Antibody Fv designs against an ASH domain-containing protein

The target was abnormal spindle-like microcephaly-associated protein ASH domain-containing protein.

Target sequence (residues cited without a prefix): MKIFKDPDLKEEIKAINFGKVKVGQSKEVTVWLLNDSKGILTNLAFEFSSPLPPSEKIEVVKAPVTIQPGKAEPLTLRWRPSAKFEQALEIGIRVTGEIVYVAKRKIEVEEEVKK

Starting Fv (heavy chain H: and light chain L:, each numbered sequentially): VH: QVQLVQSGAEVKKPGSSVKVSCKASGYTYTNYRFHWVRQAPGQGLEWIGYIFPKLGLAEYNQKFKDKATITADESTNTAYMELSSLRSEDTAVYYCARGYNRLDYWGQGTLVTVSS VL: DIQMTQSPSTLSASVGDRVTITCSASSSRGFRHWYQQKPGKAPKLLIYTVSKLASGVPARFSGSGSGTEFTLTISSLQPDDFATYYCHQFSANLQTFGQGTKVEVK

Folding the sequences together gives this model.
């Protein structure tokens, strides 16, 4: 799994930048999750490393359910501060999930044997 | 920085096949796709298909699925496109390009001429 | 079956003119780009994601659009801008170019 700032997969990132956001306002940030494995990525979970207190949570606004091999899907996060935070917010992200391999079914046409 | 260098021009007879190469340099390629785009003389651009080299995963424009076969060699950072059962209508410049949703980098093009 | 229609197909203009090229897509979903191509050369990315300028593209180029229509505008045409322009749409299933617009000297 690789995470990109942009939909063209030009800038790989390990951290997500929200900048400065005033109390009473919100900021949405979208990143792109690339499944660079041969299996279907499913059961996604997101963990954030944040300087915010535990009462201040990063909201997952939209997330992919699955990501097909070789495809990138958007993840949209929102920060809505309830207390003043003087610095620009930057968070770390860890994405975990399961890789499911779909076996190719080879369908062979059997020769008809009439009895 | 990023360069795509294609194989040289080809002159082919109807019914034969041709294989065009595209070698990329100057970047990490595992996150990008090789695309093939053709341009017949005096005509516009037509997308043929792409390959994701890390996975060997190719997808095609339906128009070209029985005409083109796209492969890649990740170790040499090179993509290939083979065109089969050539006809005069297949005379065109064939470009390779790199990108995911946009085509940032283009090769110089390979002219394939099909004539009897 | 996604269709991309550019207008006009050919445009005659003079240096200094404001030039506008329109692209209509059969679907409003996807990423939309513009390419410039000069004779004997490969296409070059000009504008990406409707309105963002590619690296090294002069500020006289701009893009806009919403829904199924998007436009390329050259605010003051320069000699280097006589070329063919292609719109492009990328979606998860299909990648389609418009038929092209040739901008010629008047």
């Amino acid at each position: 799994m690789k995470i990109f700032k942009d939909p063209d997969l030009k800038e790989e990132i390990k951290a997500i930048n929200f900048g400065k956001v005033k109390v009473g306002q919100s900021k949405e940030v979208t990143v792109w999750l690339l499944n660079d494995s041969k299996g279907i990525l499913t059961n996604l979970a997101f963990e954030f490393s944040s300087p915010l207190p535990p009462s201040e949570k990063i909201e997952v606004v939209k997330a992919p359910v699955t990501i097909q091999p070789g495809k990138a899907e958007p993840l949209t996060l929102r920060w809505r501060p309830s207390a003043k935070f003087e610095q620009a917010l930057e968070i770390g992200i860890r994405v975990t999930g399961e890789i499911v391999y779909v076996a190719k079914r080879k369908i062979e046409v059997e020769e008809e044997v009439k009895k | 920085q990023v360069q795509l260098v294609q194989s040289g021009a080809e002159v082919k007879k109807p019914g034969s096949s041709v294989k065009v190469s595209c070698k990329a340099s100057g970047y990490t390629y595992t996150n990008y796709r090789f695309h093939w785009v053709r341009q017949a003389p005096g005509q516009g651009l037509e997308w043929i298909g792409y390959i994701f080299p890390k996975l060997g995963l190719a997808e095609y424009n339906q128009k070209f699925k029985d005409k083109a076969t796209i492969t890649a060699d990740e170790s040499t950072n090179t993509a290939y496109m083979e065109l089969s059962s050539l006809r005069s209508e297949d005379t065109a410049v064939y470009y390779c390009a790199r990108g995911y949703n946009r085509l940032d980098y283009w090769g110089q093009g390979t002219l394939v001429t099909v004539s009897s | 079956d996604i269709q991309m229609t550019q207008s006009p197909s050919t445009l005659s203009a003079s240096v200094g003119d404001r030039v506008t090229i329109t692209c209509s897509a059969s679907s409003s979903r996807g990423f939309r780009h513009w390419y410039q191509q000069k004779p004997g050369k490969a296409p070059k990315l000009l504008i990406y994601t409707v309105s963002k300028l590619a690296s090294g593209v002069p500020a006289r180029f701009s893009g806009s659009g919403s829904g199924t229509e998007f436009t390329l505008t050259i605010s003051s045409l320069q000699p280097d801008d006589f070329a063919t322009y292609y719109c492009h749409q990328f979606s998860a299933n299909l990648q389609t170019f418009g038929q092209g617009t040739k901008v010629e000297v008047k």

All structures here were modeled, so every effect on binding is a prediction rather than a measurement.

The first design made two replacements in CDR-H2 of the starting Fv, H:L55I and H:G56D. H:L55 had rested against D36, S37 and K38, while H:G56 had no lasting target contact. The pair was predicted to bind better and became the reference, the base for subsequent replacements and comparisons. H:I55 lay against S37, K38 and P69, H:F52 picked up D36, and H:D56 found no steady partner. The branched isoleucine may have fitted these target loops more snugly, though neither replacement was tested alone.

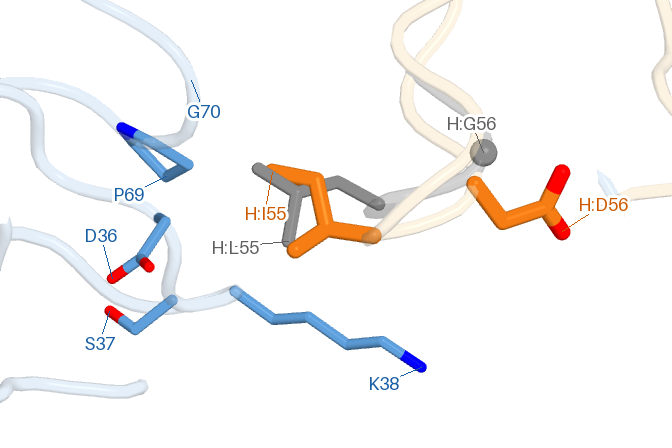
H:L55I and H:G56D near D36, S37, K38 and P69, with old side chains in gray, new ones in orange and target residues in blue. Each close-up shows one of several predicted models, with close polar atoms joined by dashes; the discussion ignores those that don't recur across predictions.

H:I55Y was combined with L:F31L in CDR-L1, changing the isoleucine on S37, K38 and P69 and the phenylalanine on P7. This design was predicted to bind far worse, and the reference stood. The Fv could not be placed reliably on the target. Tyrosine may have been too bulky, or P7 may have needed an aromatic partner.

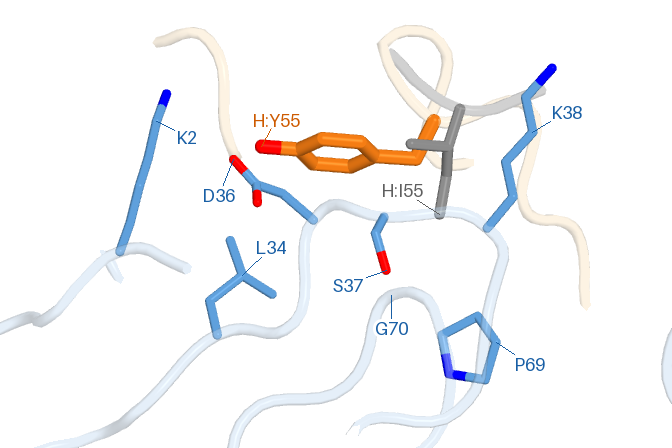
H:I55Y overlaid on the reference pose, near D36, S37, K38 and P69.

In CDR-H2, H:K54S removed a lysine that leaned on D36 and formed a salt bridge with it, while lying near the like-charged K2. The serine version was predicted to bind worse and was dropped. H:S54 made no stable contact and H:F52 lost D36, although H:Y32 gained K10. The hold on D36 was probably worth more than any relief from repulsion by K2.

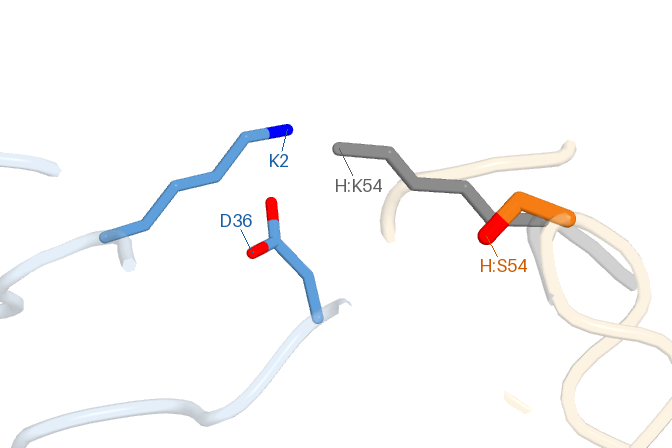
H:K54S beside K2 and D36.

H:F52L and H:L57I came together, both in CDR-H2. The H:F52 ring had covered L34, D36 and G70, and H:L57 had touched P69. Predicted binding was far worse, so neither was kept. H:I57 still reached P69, but H:L52 retained only G70, and H:K54 no longer nestled against D36. Leucine probably could not span the surface that a flat ring had covered, though its share of the loss was not isolated.

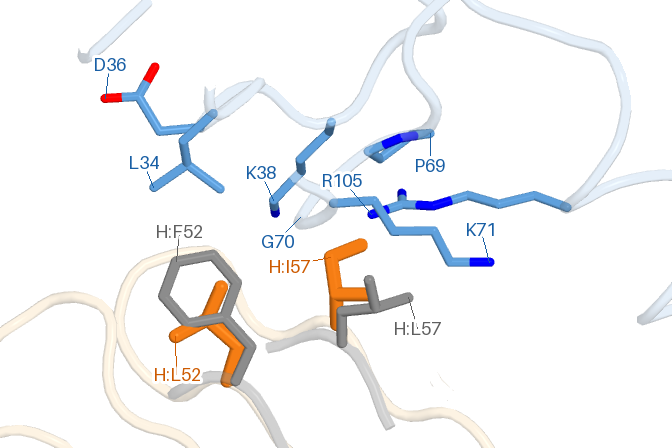
H:F52L and H:L57I with L34, D36, P69 and G70.

In CDR-H1, H:N31D was paired with H:R33F. H:N31 had touched F4 and L34, and H:R33 had hydrogen-bonded to the G70 backbone, close to the positive charge of K71. The design was predicted to bind far worse than the reference and was set aside. Its pose was too uncertain to interpret, but a phenylalanine side chain cannot donate that hydrogen bond, which may have contributed.

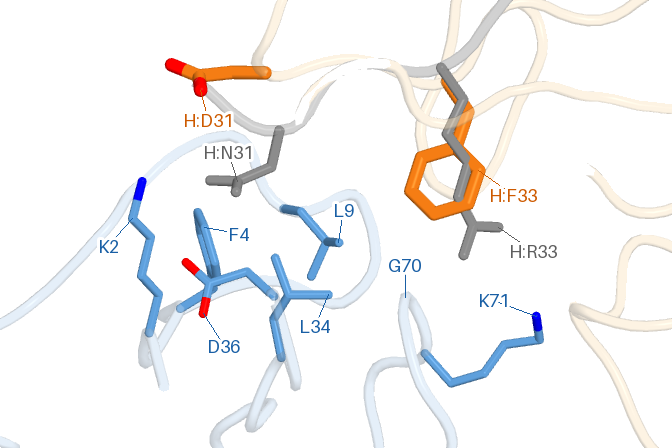
H:R33F and H:N31D superimposed on the reference pose, with F4, L34, G70 and K71.

Another design joined H:F52L to L:N93P in CDR-L3, altering the ring on L34, D36 and G70 and an asparagine that lay against K71. It was predicted to bind far worse and was discarded. No dependable pose emerged. Both designs containing H:F52L had fared badly, which cast suspicion on losing the ring, although proline could also have distorted the light-chain loop.

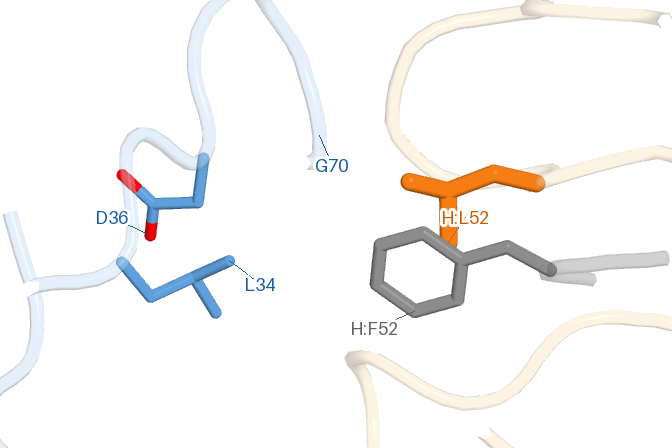
H:F52L next to L34, D36 and G70.

H:R102K exchanged one positive side chain for another in CDR-H3. The arginine had lain against D8 in a salt bridge, with the like-charged K10 nearby. With lysine the Fv was predicted to bind worse, leaving the reference unchanged. H:K102 kept those interactions and added a hydrogen bond from its backbone to D8, while H:Y32 gained contact with K10. These contacts did not explain the decline.

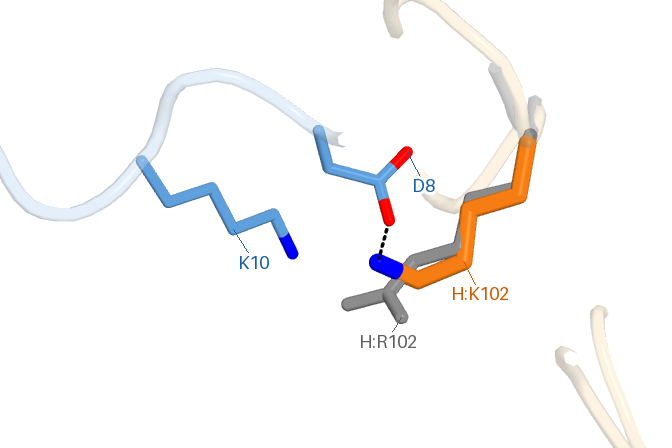
H:R102K with D8 and K10.

On its own, H:I55F put an aromatic ring where isoleucine had met S37, K38 and P69. The result was predicted to bind far worse and was not retained. Modeling gave no trustworthy placement. Since leucine and isoleucine had both been accommodated and both aromatic designs had fared badly, this spot probably lacked room for a ring.

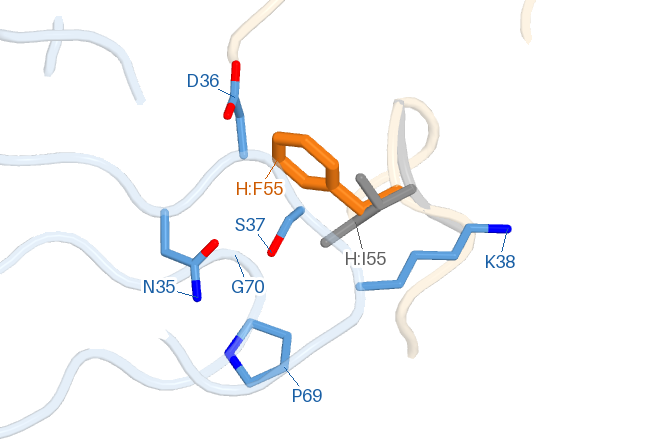
H:I55F among D36, S37, K38 and P69.

H:Y100L in CDR-H3 was tried with L:F31Y. H:Y100 had pressed against D8, L9 and A72 and hydrogen-bonded to the A72 backbone, while L:F31 had rested on P7. Together they were predicted to bind far worse, and the reference stayed. The binding geometry was unresolved, but leucine has neither the broad ring nor the hydroxyl of tyrosine, so a lost anchor was a plausible cause.

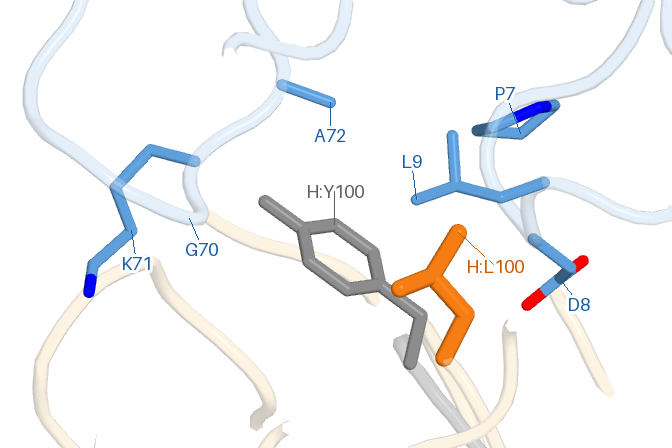
H:Y100L placed on the reference pose, near D8, L9 and A72.

H:R33H and H:E59T changed two charged residues near K71. H:R33 had bonded to the G70 backbone, and H:E59 in CDR-H2 had formed a salt bridge with K71. The design was predicted to bind worse and was not carried forward. Histidine preserved the bond to G70 without the like-charge pairing, but H:T59 had no steady target contact. Loss of the salt bridge seemed the likelier cause, although the two replacements were not separated.

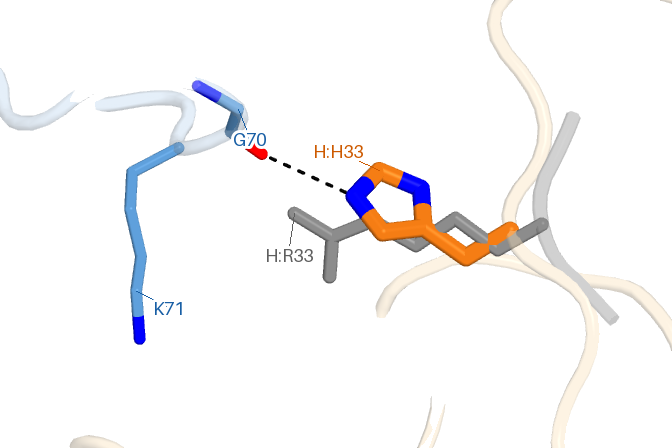
H:R33H beside G70 and K71.

H:R102S put a small, neutral side chain in place of the arginine that paired with D8 and sat near K10. This design was predicted to bind better and became the reference. H:S102 hydrogen-bonded to both D8 and K10, and its backbone also bonded to D8. The H:N101 backbone gained a bond to D8, H:Y100 reached K71, and H:N31 met K2. In exchange, H:N101 lost its bond to the P7 backbone, and packing was lost between H:L57 and P69 and between L:N93 and K71. A hydroxyl can both donate and accept hydrogen bonds, so serine probably suited the neighboring opposite charges better than arginine or lysine, either of which would repel K10.

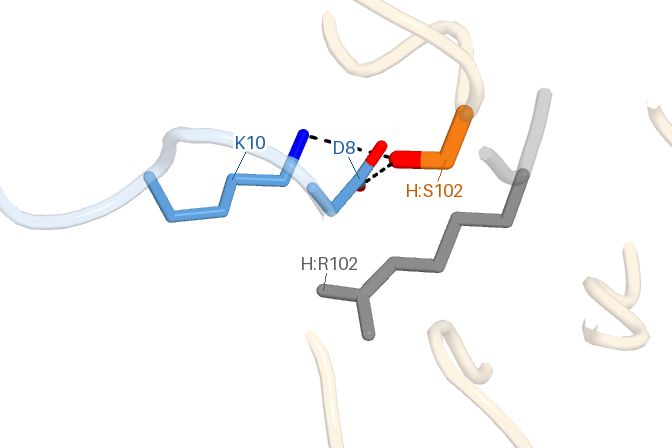
H:R102S with D8 and K10.

H:F52Y added a hydroxyl to the ring lying on D36 and G70, while L:S91N changed a CDR-L3 residue with no regular target contact. Predicted binding was about the same, and neither was adopted. H:Y52 touched the same residues and L:N91 remained unengaged, consistent with the ring being what mattered at this heavy-chain position.

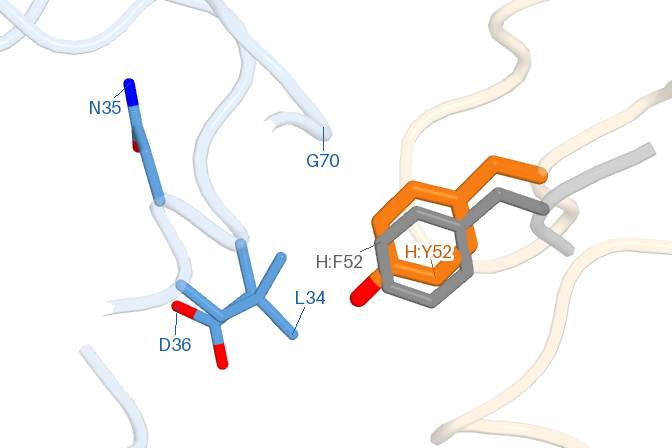
H:F52Y near L34, N35, D36 and G70.

L:F31Y alone altered the ring resting on P7. The Fv was predicted to bind about as well as the reference, which was kept. Tyrosine still lay on P7, as aromatic rings often do on proline. This pointed toward H:Y100L as the harmful half of the earlier pair, although the reference had changed in between.

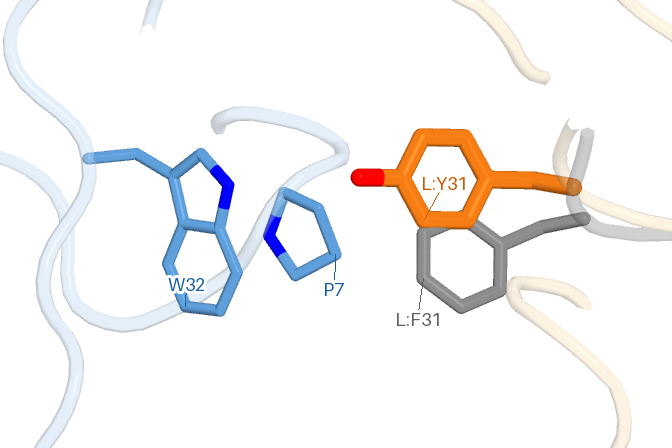
L:F31Y with P7 and W32 of the target.

H:N31D by itself placed a negative charge where asparagine now touched K2. It left predicted binding essentially unchanged and was not taken up. H:D31 formed a salt bridge with K2, whose benefit may have been offset by the cost of shedding water. H:R33F thus looked the likelier problem in the earlier CDR-H1 pair, though that pair was built on the previous reference.

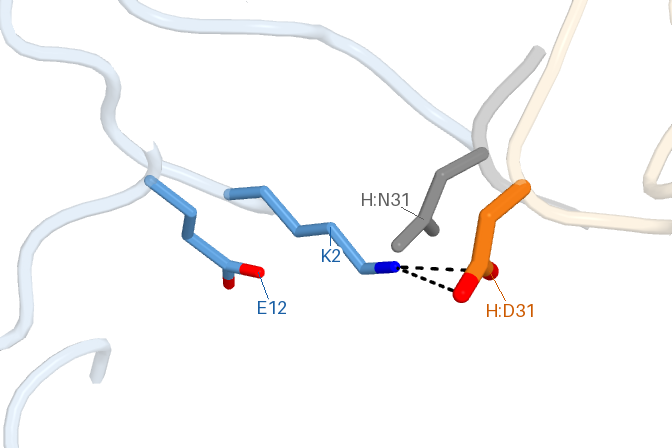
H:N31D near K2 and E12.

L:G30D introduced aspartate at a CDR-L1 glycine that had no persistent target contact. The design was predicted to bind much like the reference, which remained in place. The aspartate also found no partner, which probably explained the lack of effect.

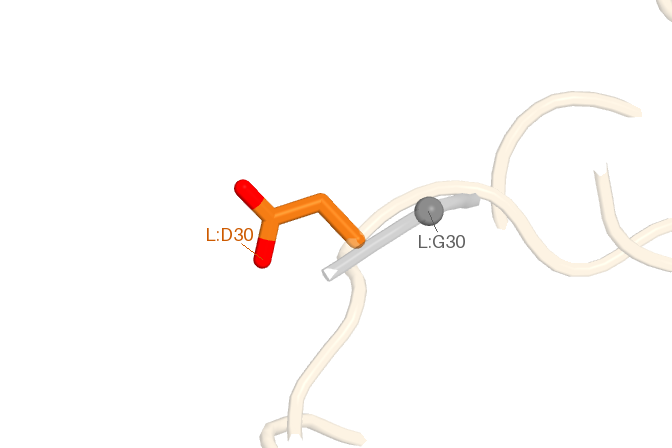
L:G30D, with the reference binder overlaid on the new pose and no target residue close enough to draw.

The best design overall carried H:L55I, H:G56D and H:R102S. It was predicted to bind far better than the starting Fv, with moderate confidence in its modeled interface.

Final Fv: VH: QVQLVQSGAEVKKPGSSVKVSCKASGYTYTNYRFHWVRQAPGQGLEWIGYIFPKIDLAEYNQKFKDKATITADESTNTAYMELSSLRSEDTAVYYCARGYNSLDYWGQGTLVTVSS VL: DIQMTQSPSTLSASVGDRVTITCSASSSRGFRHWYQQKPGKAPKLLIYTVSKLASGVPARFSGSGSGTEFTLTISSLQPDDFATYYCHQFSANLQTFGQGTKVEVK

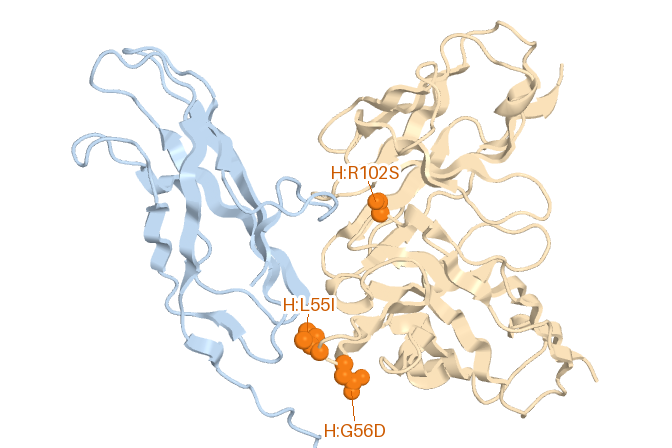
The final complex, with the target in pale blue, the binder in pale orange and side chains that differ from the start as orange spheres.

The predictions favored an interface carried mainly by the heavy chain. In CDR-H3, that meant tyrosine at H:100 against D8, L9, K71 and A72, and a small, neutral hydrogen-bonding residue at H:102 beside D8 and K10, with H:D104 paired to K10. In CDR-H2, they favored an aromatic ring at H:52 over D36 and G70, lysine at H:54 for D36, and a branched aliphatic residue at H:55 against S37, K38 and P69. Paired replacements also suggested keeping an acid at H:59 for K71 and a hydrogen-bond donor at H:33 for G70. Either phenylalanine or tyrosine served at L:31 on P7, and acids added at H:31 or L:30 brought no predicted gain. The models argued against a ring at H:55, a positive charge at H:102 and giving up the salt bridge to D36, and, less directly, against trading the rings at H:52 and H:100 for leucine.